# A minibinder on the helical face of a sugar transporter subunit

The surface we are looking at is built from helices, with small hydrophobic patches set among polar and charged side chains. It belongs to subunit IIA of the PTS lactose/cellobiose transporter from Carnobacterium, and a 67-residue minibinder covers it.

Here is the target: MNDEMNQVAMQIILHAGNARQVIFEVFDEIGDEHFDHAKELLKEAKKEIVLAHKAQTETIQAEASGIHHDFSLLFAHAQDTLMTISSEWNIANKMVSLVEKLTKK

And here is the starting binder: SSERARRILAFVIRELAFINWDDEDDREHAKDLLEILSKLRKNVDDEDDLEVIEALKSYIRRKLAEQ

Modelled complex:
């Protein structure tokens, strides 16, 4: 079993999940027209995405330097999970701007 | 191995497709991808793989310079 790669994968999934939790709160704040707070939450969620990216790139950097890791299906899944949640962040970011424009005159 | 090098290259290409070059945090991620390519280059002998690595490095450097 590839414990090291699976442990990094779990770390990535944890940070991505933390980001997603905050992203869903952004939509709640949009609905309440708390746009400044929604923008603050987006920054908080982005910090989690950045942490996930750093864990991912540190692992790939080690492989690029010649350190051998066995293939981990969980790590591949973690990369896809992070990509999905990063896309959700981008959509939420656009939605804050859109709804703010539509409710302000 | 060539298979491992190709998997790392595919990872970099996929990540680059999602870079928002207007975002500072995304530009920092792109710099991390550039470092991955630099380290990979030192451990790859295949001429075709080296050519892809250099093309990707040139692309990232150009995009970063445009900001």

Every structure and binding verdict here comes from computation, with no experiment behind it.

At the outset, the binder's helix 1 lies across target Ile60 and Met83, helix 2 follows the target from Lys46 to Ser65, and helix 3 stays clear. Replacements are always in the binder, and we compare each mutant with the parent sequence, meaning the best design so far.

## Helix 1 and its surroundings

We begin with arginine 14 to isoleucine, and predicted binding is reduced. Arg14 forms a salt bridge with target Asp80 and rests against target Met83. Isoleucine keeps the methionine contact but has no charge to offer, and binder Lys39 also loses touch with target Gln61. The missing salt bridge is the likely cost, and we keep the starting sequence.

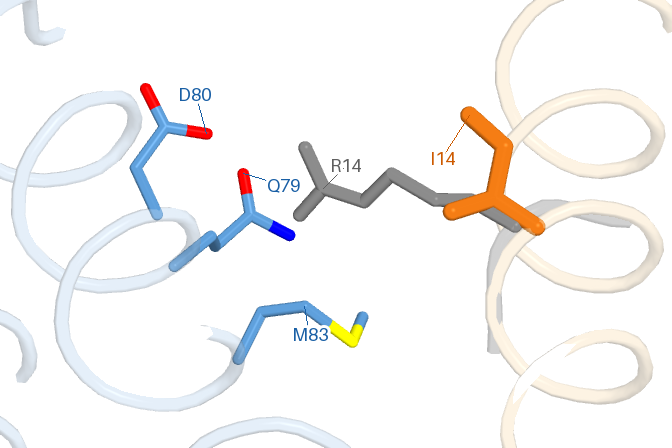
Arginine 14 to isoleucine, with the old side chain in gray, the new one in orange, and target Gln79, Asp80 and Met83 in blue. Here and below, any dashes link polar atoms that lie close in one sampled model; the text counts only contacts that most of the models share.

The next mutant combines glutamate 15 to glutamine, phenylalanine 18 to asparagine, histidine 29 to tyrosine and glutamate 35 to threonine. Predicted affinity rises. On helix 2, Tyr29 keeps the histidine's contact with target His53 and also reaches target Thr57 and Gln56, hydrogen bonding to the latter. Position 15 gives up its own bond to that glutamine and settles against target Met83, which Asn18 only grazes where phenylalanine had packed. Thr35 moves onto target Gln61, and binder Asn20 gains a hydrogen bond to target Asn90.

Tyrosine, offering both a ring and a hydroxyl, seems well suited to this partly polar patch, but we cannot divide the credit. All four replacements enter the parent sequence.

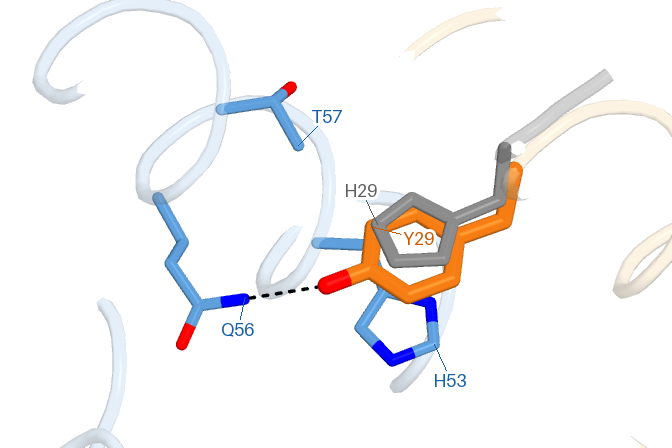
Histidine 29 to tyrosine, beside target His53, Gln56 and Thr57.

Now take isoleucine 13 to arginine alone: predicted binding is improved. Neither side chain at this helix 1 position makes a lasting contact with the target, and the only shift is that binder Gln15 leaves target Met83. The contacts do not explain the gain. We carry Arg13 forward.

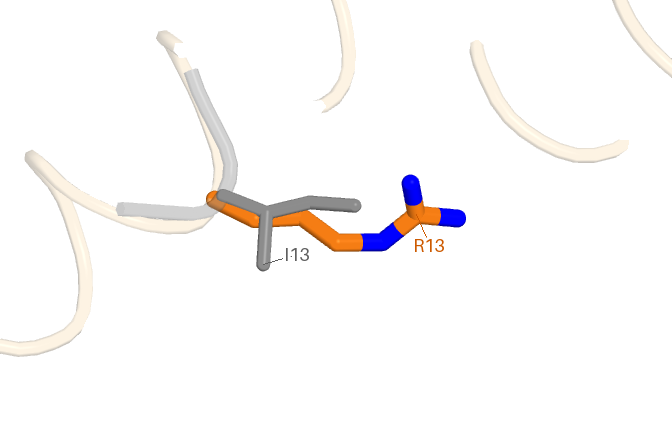
Isoleucine 13 to arginine, with no target residue near enough to draw.

With arginine 4 to methionine, phenylalanine 11 to alanine, aspartate 23 to leucine and aspartate 32 to asparagine, predicted affinity falls sharply. The binder can no longer be placed reliably, so we can only reason from the parent sequence. There, Arg4 hydrogen bonds to the backbone of target Glu63, and Phe11 spans target Gln56, Ile60 and Gln79. Asp23, in a loop, pairs with target Lys46, and Asp32 touches target Thr57. Removing a large ring and a charge pair together could well account for the loss.

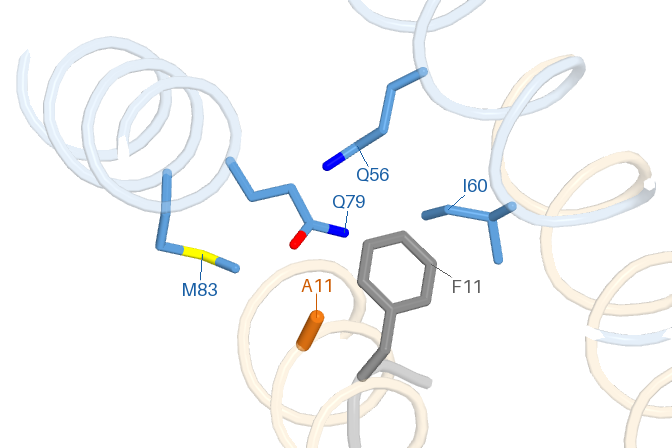
Phenylalanine 11 to alanine, facing target Gln56, Ile60, Gln79 and Met83.

Next come leucine 9 to isoleucine, arginine 13 to isoleucine, asparagine 18 to tyrosine and threonine 35 to glutamate. Predicted binding is reduced. In the current parent sequence, Asn18 hydrogen bonds to the backbone of target Met83. Tyrosine lies against target Met83 and Ser87 without that bond, while binder Gln15 regains the methionine. The other replaced positions make little or no contact. The lost bond may matter, but this mutant also undoes the favorable Arg13.

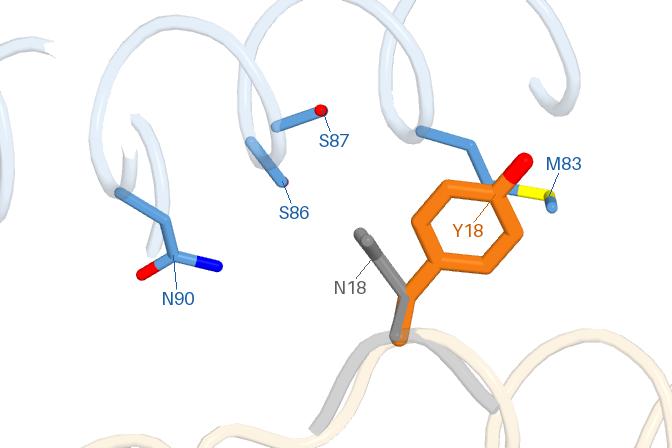
Asparagine 18 to tyrosine, near target Met83, Ser86, Ser87 and Asn90.

## Helix 2 and its neighbors

Consider arginine 4 to methionine, tyrosine 29 to phenylalanine, aspartate 32 to histidine and lysine 39 to histidine. Predicted binding is greatly reduced, and no dependable model of the complex emerges. Phenylalanine lacks the hydroxyl that Tyr29 can offer target Gln56, and methionine cannot reproduce Arg4's hydrogen bond. Histidine rings may also fit poorly where Asp32 meets target Thr57 and the flexible Lys39 lies along target Gln61 and Ala64. Any of these could contribute.

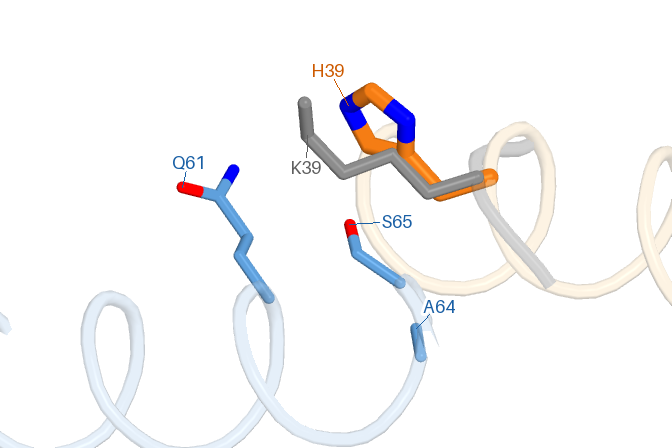
Lysine 39 to histidine, alongside target Gln61, Ala64 and Ser65.

Changing aspartate 45 to serine leaves predicted binding essentially unchanged. This loop position does not engage the target with either side chain, so the parent sequence keeps its aspartate.

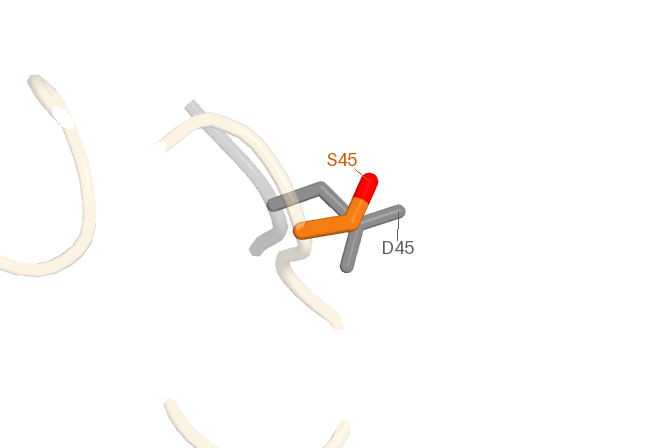
Aspartate 45 to serine, with no target residue in drawing range.

When we combine arginine 7 to glutamate, asparagine 18 to leucine, aspartate 25 to valine and isoleucine 36 to leucine, predicted affinity falls steeply. Arg7's salt bridge to target Glu63 disappears, as we would expect from reversing the charge. Leu18 loses the backbone bond to target Met83, Val25 lets go of target Val50, and Leu36 trades target Thr57 for Ala64. Binder Tyr29 also loses its bond to target Gln56. New contacts form, including a salt bridge from binder Arg4 to target Glu63, but apparently do not compensate.

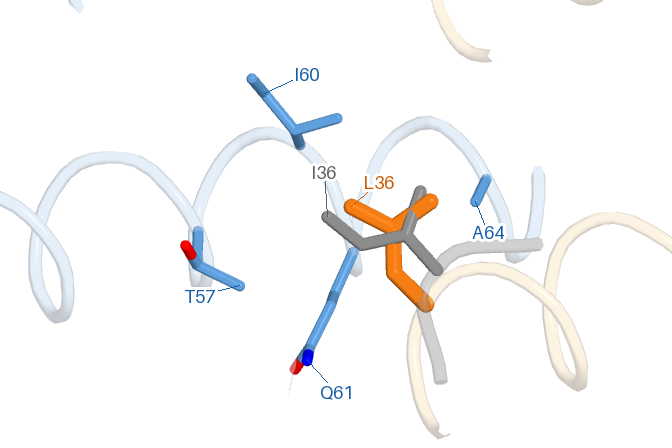
Isoleucine 36 to leucine, among target Thr57, Ile60, Gln61 and Ala64.

For lysine 42 to alanine, predicted affinity holds about level. Although this position is on helix 2, neither residue has a steady partner on the target. The replacement is not kept.

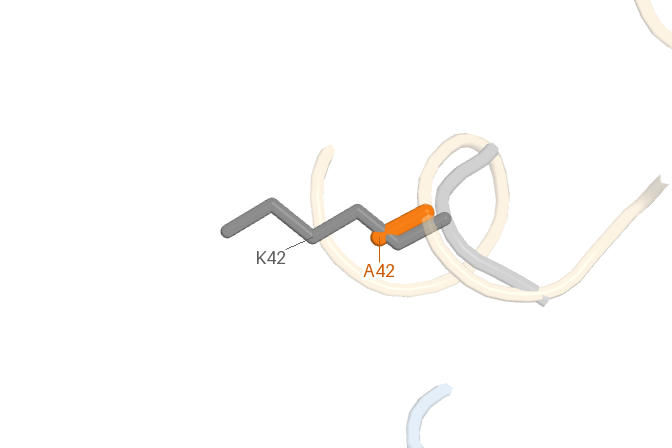
Lysine 42 to alanine, too far from the target for any of its residues to appear.

## The center and the periphery

Our next mutant has arginine 4 to methionine, phenylalanine 11 to tyrosine, aspartate 25 to valine and aspartate 32 to proline. Predicted binding is strongly reduced. Tyr11 gains a hydrogen bond to target Gln56 but leaves target Gln79, and binder Tyr29 loses its own bond to target Gln56, so the tyrosines may be competing. Met4 touches target Glu63 without a hydrogen bond, and Val25 again misses target Val50. Pro32 still meets target Thr57, but a proline interrupts backbone hydrogen bonding and may distort helix 2.

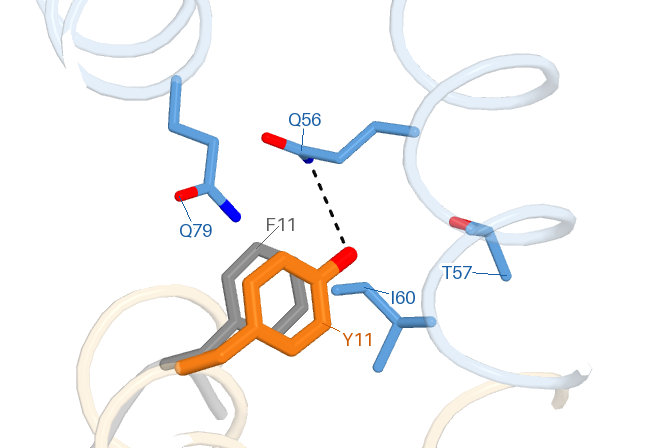
Phenylalanine 11 to tyrosine, with target Gln56, Thr57, Ile60 and Gln79.

Arginine 14 to phenylalanine, asparagine 20 to methionine, threonine 35 to histidine and leucine 40 to phenylalanine arrive together, and predicted affinity falls a long way. The binder's placement is too uncertain to read new contacts. In the parent sequence, Thr35 only brushes the target, as does Arg14, whose original salt bridge is gone. I would look instead to Asn20, whose bond to target Asn90 methionine cannot match, or to Leu40, where a ring might crowd target Ala64. Both remain guesses.

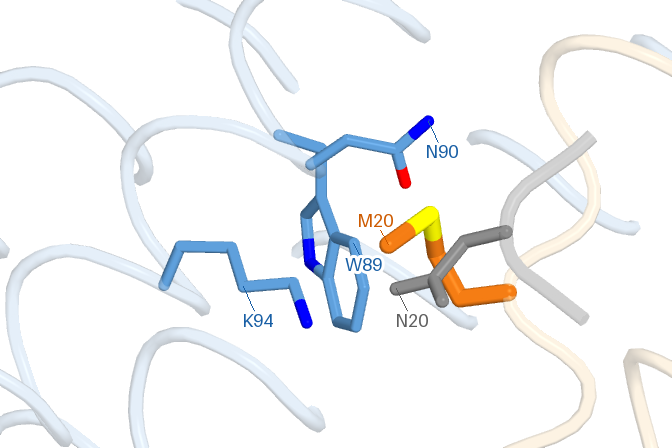
Asparagine 20 to methionine, near target Trp89, Asn90 and Lys94.

With glutamate 51 to alanine, predicted binding is about the same. The position lies on helix 3, out of contact before and after, and the parent sequence stands.

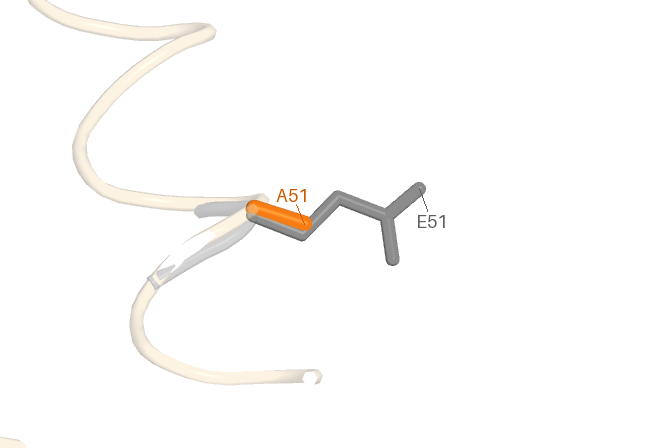
Glutamate 51 to alanine, with no target residue close enough to show.

Now we have leucine 9 to isoleucine, valine 44 to threonine, aspartate 48 to glutamate and valine 52 to lysine. Predicted affinity rises. These positions, in helix 1, a loop and helix 3, have no persistent target contact in either design. An effect on the binder's own fold is possible, but the contacts offer no explanation. This mutant becomes the parent sequence.

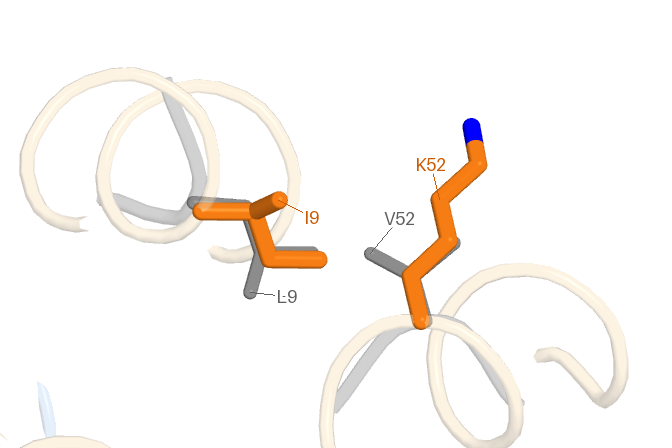
Leucine 9 to isoleucine and valine 52 to lysine, with no target residue nearby to draw.

## Across both contact helices

Put together arginine 7 to lysine, asparagine 18 to serine, tyrosine 29 to glycine and isoleucine 36 to methionine, and predicted binding is heavily reduced. Lys7 preserves the salt bridge to target Glu63, and Met36 retains target Ile60 and Gln61 while adding Thr57. The likelier trouble lies elsewhere: Ser18 loses the hydrogen bonds to target Met83 and Asn90, and Gly29 abandons target His53 and Gln56. Glycine may loosen the helix as well.

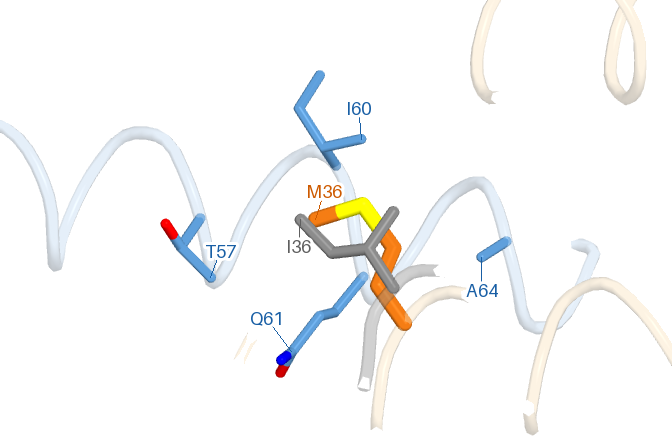
Isoleucine 36 to methionine, against target Thr57, Ile60, Gln61 and Ala64.

Another mutant carries arginine 7 to phenylalanine, isoleucine 8 to valine, tyrosine 29 to arginine and isoleucine 36 to asparagine. The fall in predicted affinity is large. Phe7 lies against target Ile60 and Glu63 but cannot form a salt bridge. Arg29 keeps target His53 without bonding to Gln56, and binder Asp26 loses its salt bridge to target Lys46. Val8 and Asn36 keep their neighbors, though a smaller side chain and a polar one probably cover target Ile60 less well.

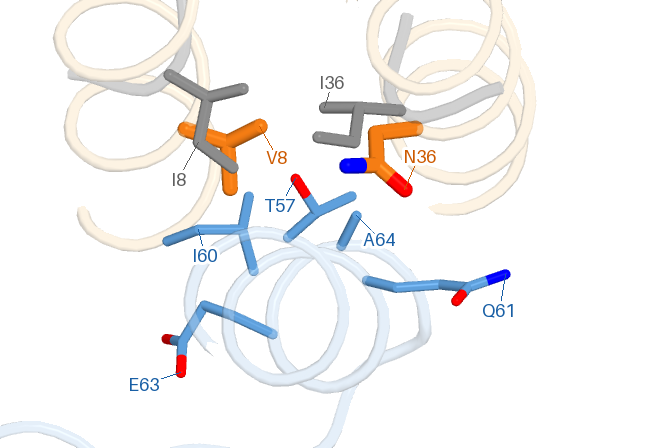
Isoleucine 36 to asparagine and isoleucine 8 to valine, around target Thr57, Ile60, Gln61, Glu63 and Ala64.

After arginine 14 to asparagine, aspartate 23 to tyrosine, aspartate 26 to leucine and tyrosine 29 to glutamate, predicted binding is much reduced. The aspartates pair with target Lys46, and their uncharged successors cannot. Glu29 scarcely reaches target His53 and makes no bond to target Gln56. Asn14 does settle on target Met83, but binder Asn18 loses its hydrogen bond there. Several anchors seem to give way at once.

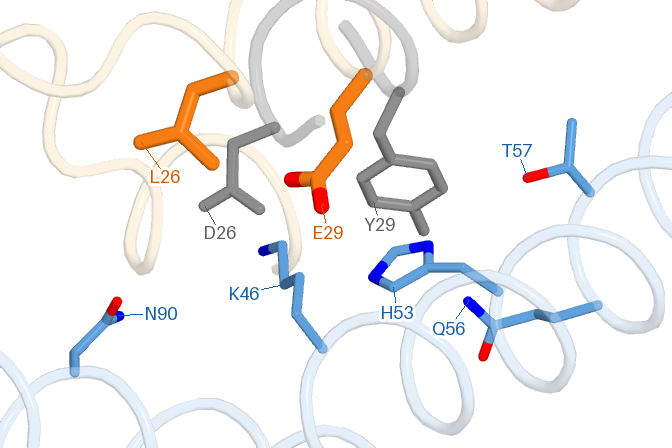
Tyrosine 29 to glutamate and aspartate 26 to leucine, with target Lys46, His53, Gln56, Thr57 and Asn90.

Then take isoleucine 8 to valine, asparagine 18 to tyrosine, arginine 41 to glutamate and aspartate 46 to glycine. Predicted affinity falls. The shorter Val8 misses target Ile60, and Tyr18 again exchanges hydrogen bonding for packing on target Met83 and Ser87, although binder Asn20 picks up a bond to target Asn90. Binder positions 41 and 46 stay out of contact, which points tentatively to the helix 1 replacements.

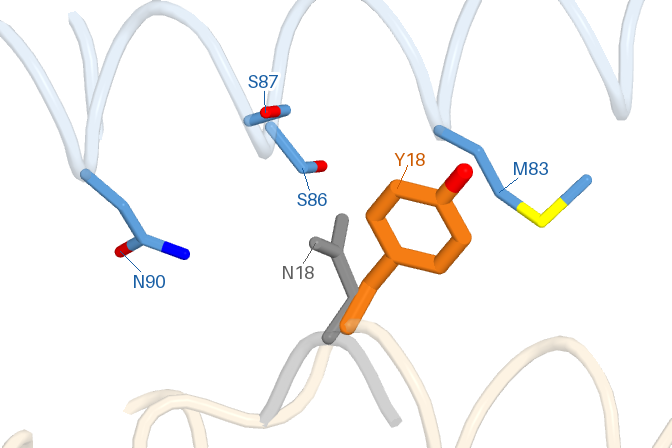
Asparagine 18 to tyrosine, beside target Met83, Ser86, Ser87 and Asn90.

## The whole interface

The best design carries Ile9, Arg13, Gln15, Asn18, Tyr29, Thr35, Thr44, Glu48 and Lys52, and its predicted binding is greatly improved over the start.

Here is its sequence: SSERARRIIAFVRRQLANINWDDEDDREYAKDLLTILSKLRKNTDDEEDLEKIEALKSYIRRKLAEQ

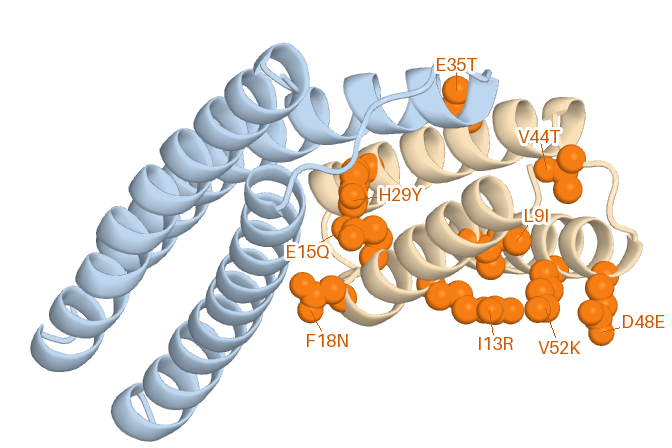
The final complex, with the target in pale blue, the binder in pale orange, and side chains that differ from the start as orange spheres.

So what does this target want? The predictions favor hydrophobic cover around target Ile60 and Ala64, supplied by binder Ile8, Phe11, Ile36 and Leu40. They favor complementary charges on either side: a positive residue at binder position 7 for target Glu63, and acidic ones at 23 and 26 for target Lys46. They also favor side chains that both pack and hydrogen bond, with Tyr29 at target His53 and Gln56, and Asn18 at target Met83. Residues outside the interface count too, as Arg13 shows.

Most of this evidence comes from grouped replacements, so individual preferences remain inferences. With that caution, the predictions argue against shrinking the hydrophobic side chains, removing the paired charges, replacing Tyr29 or Asn18, and putting proline or glycine into the contact face of helix 2.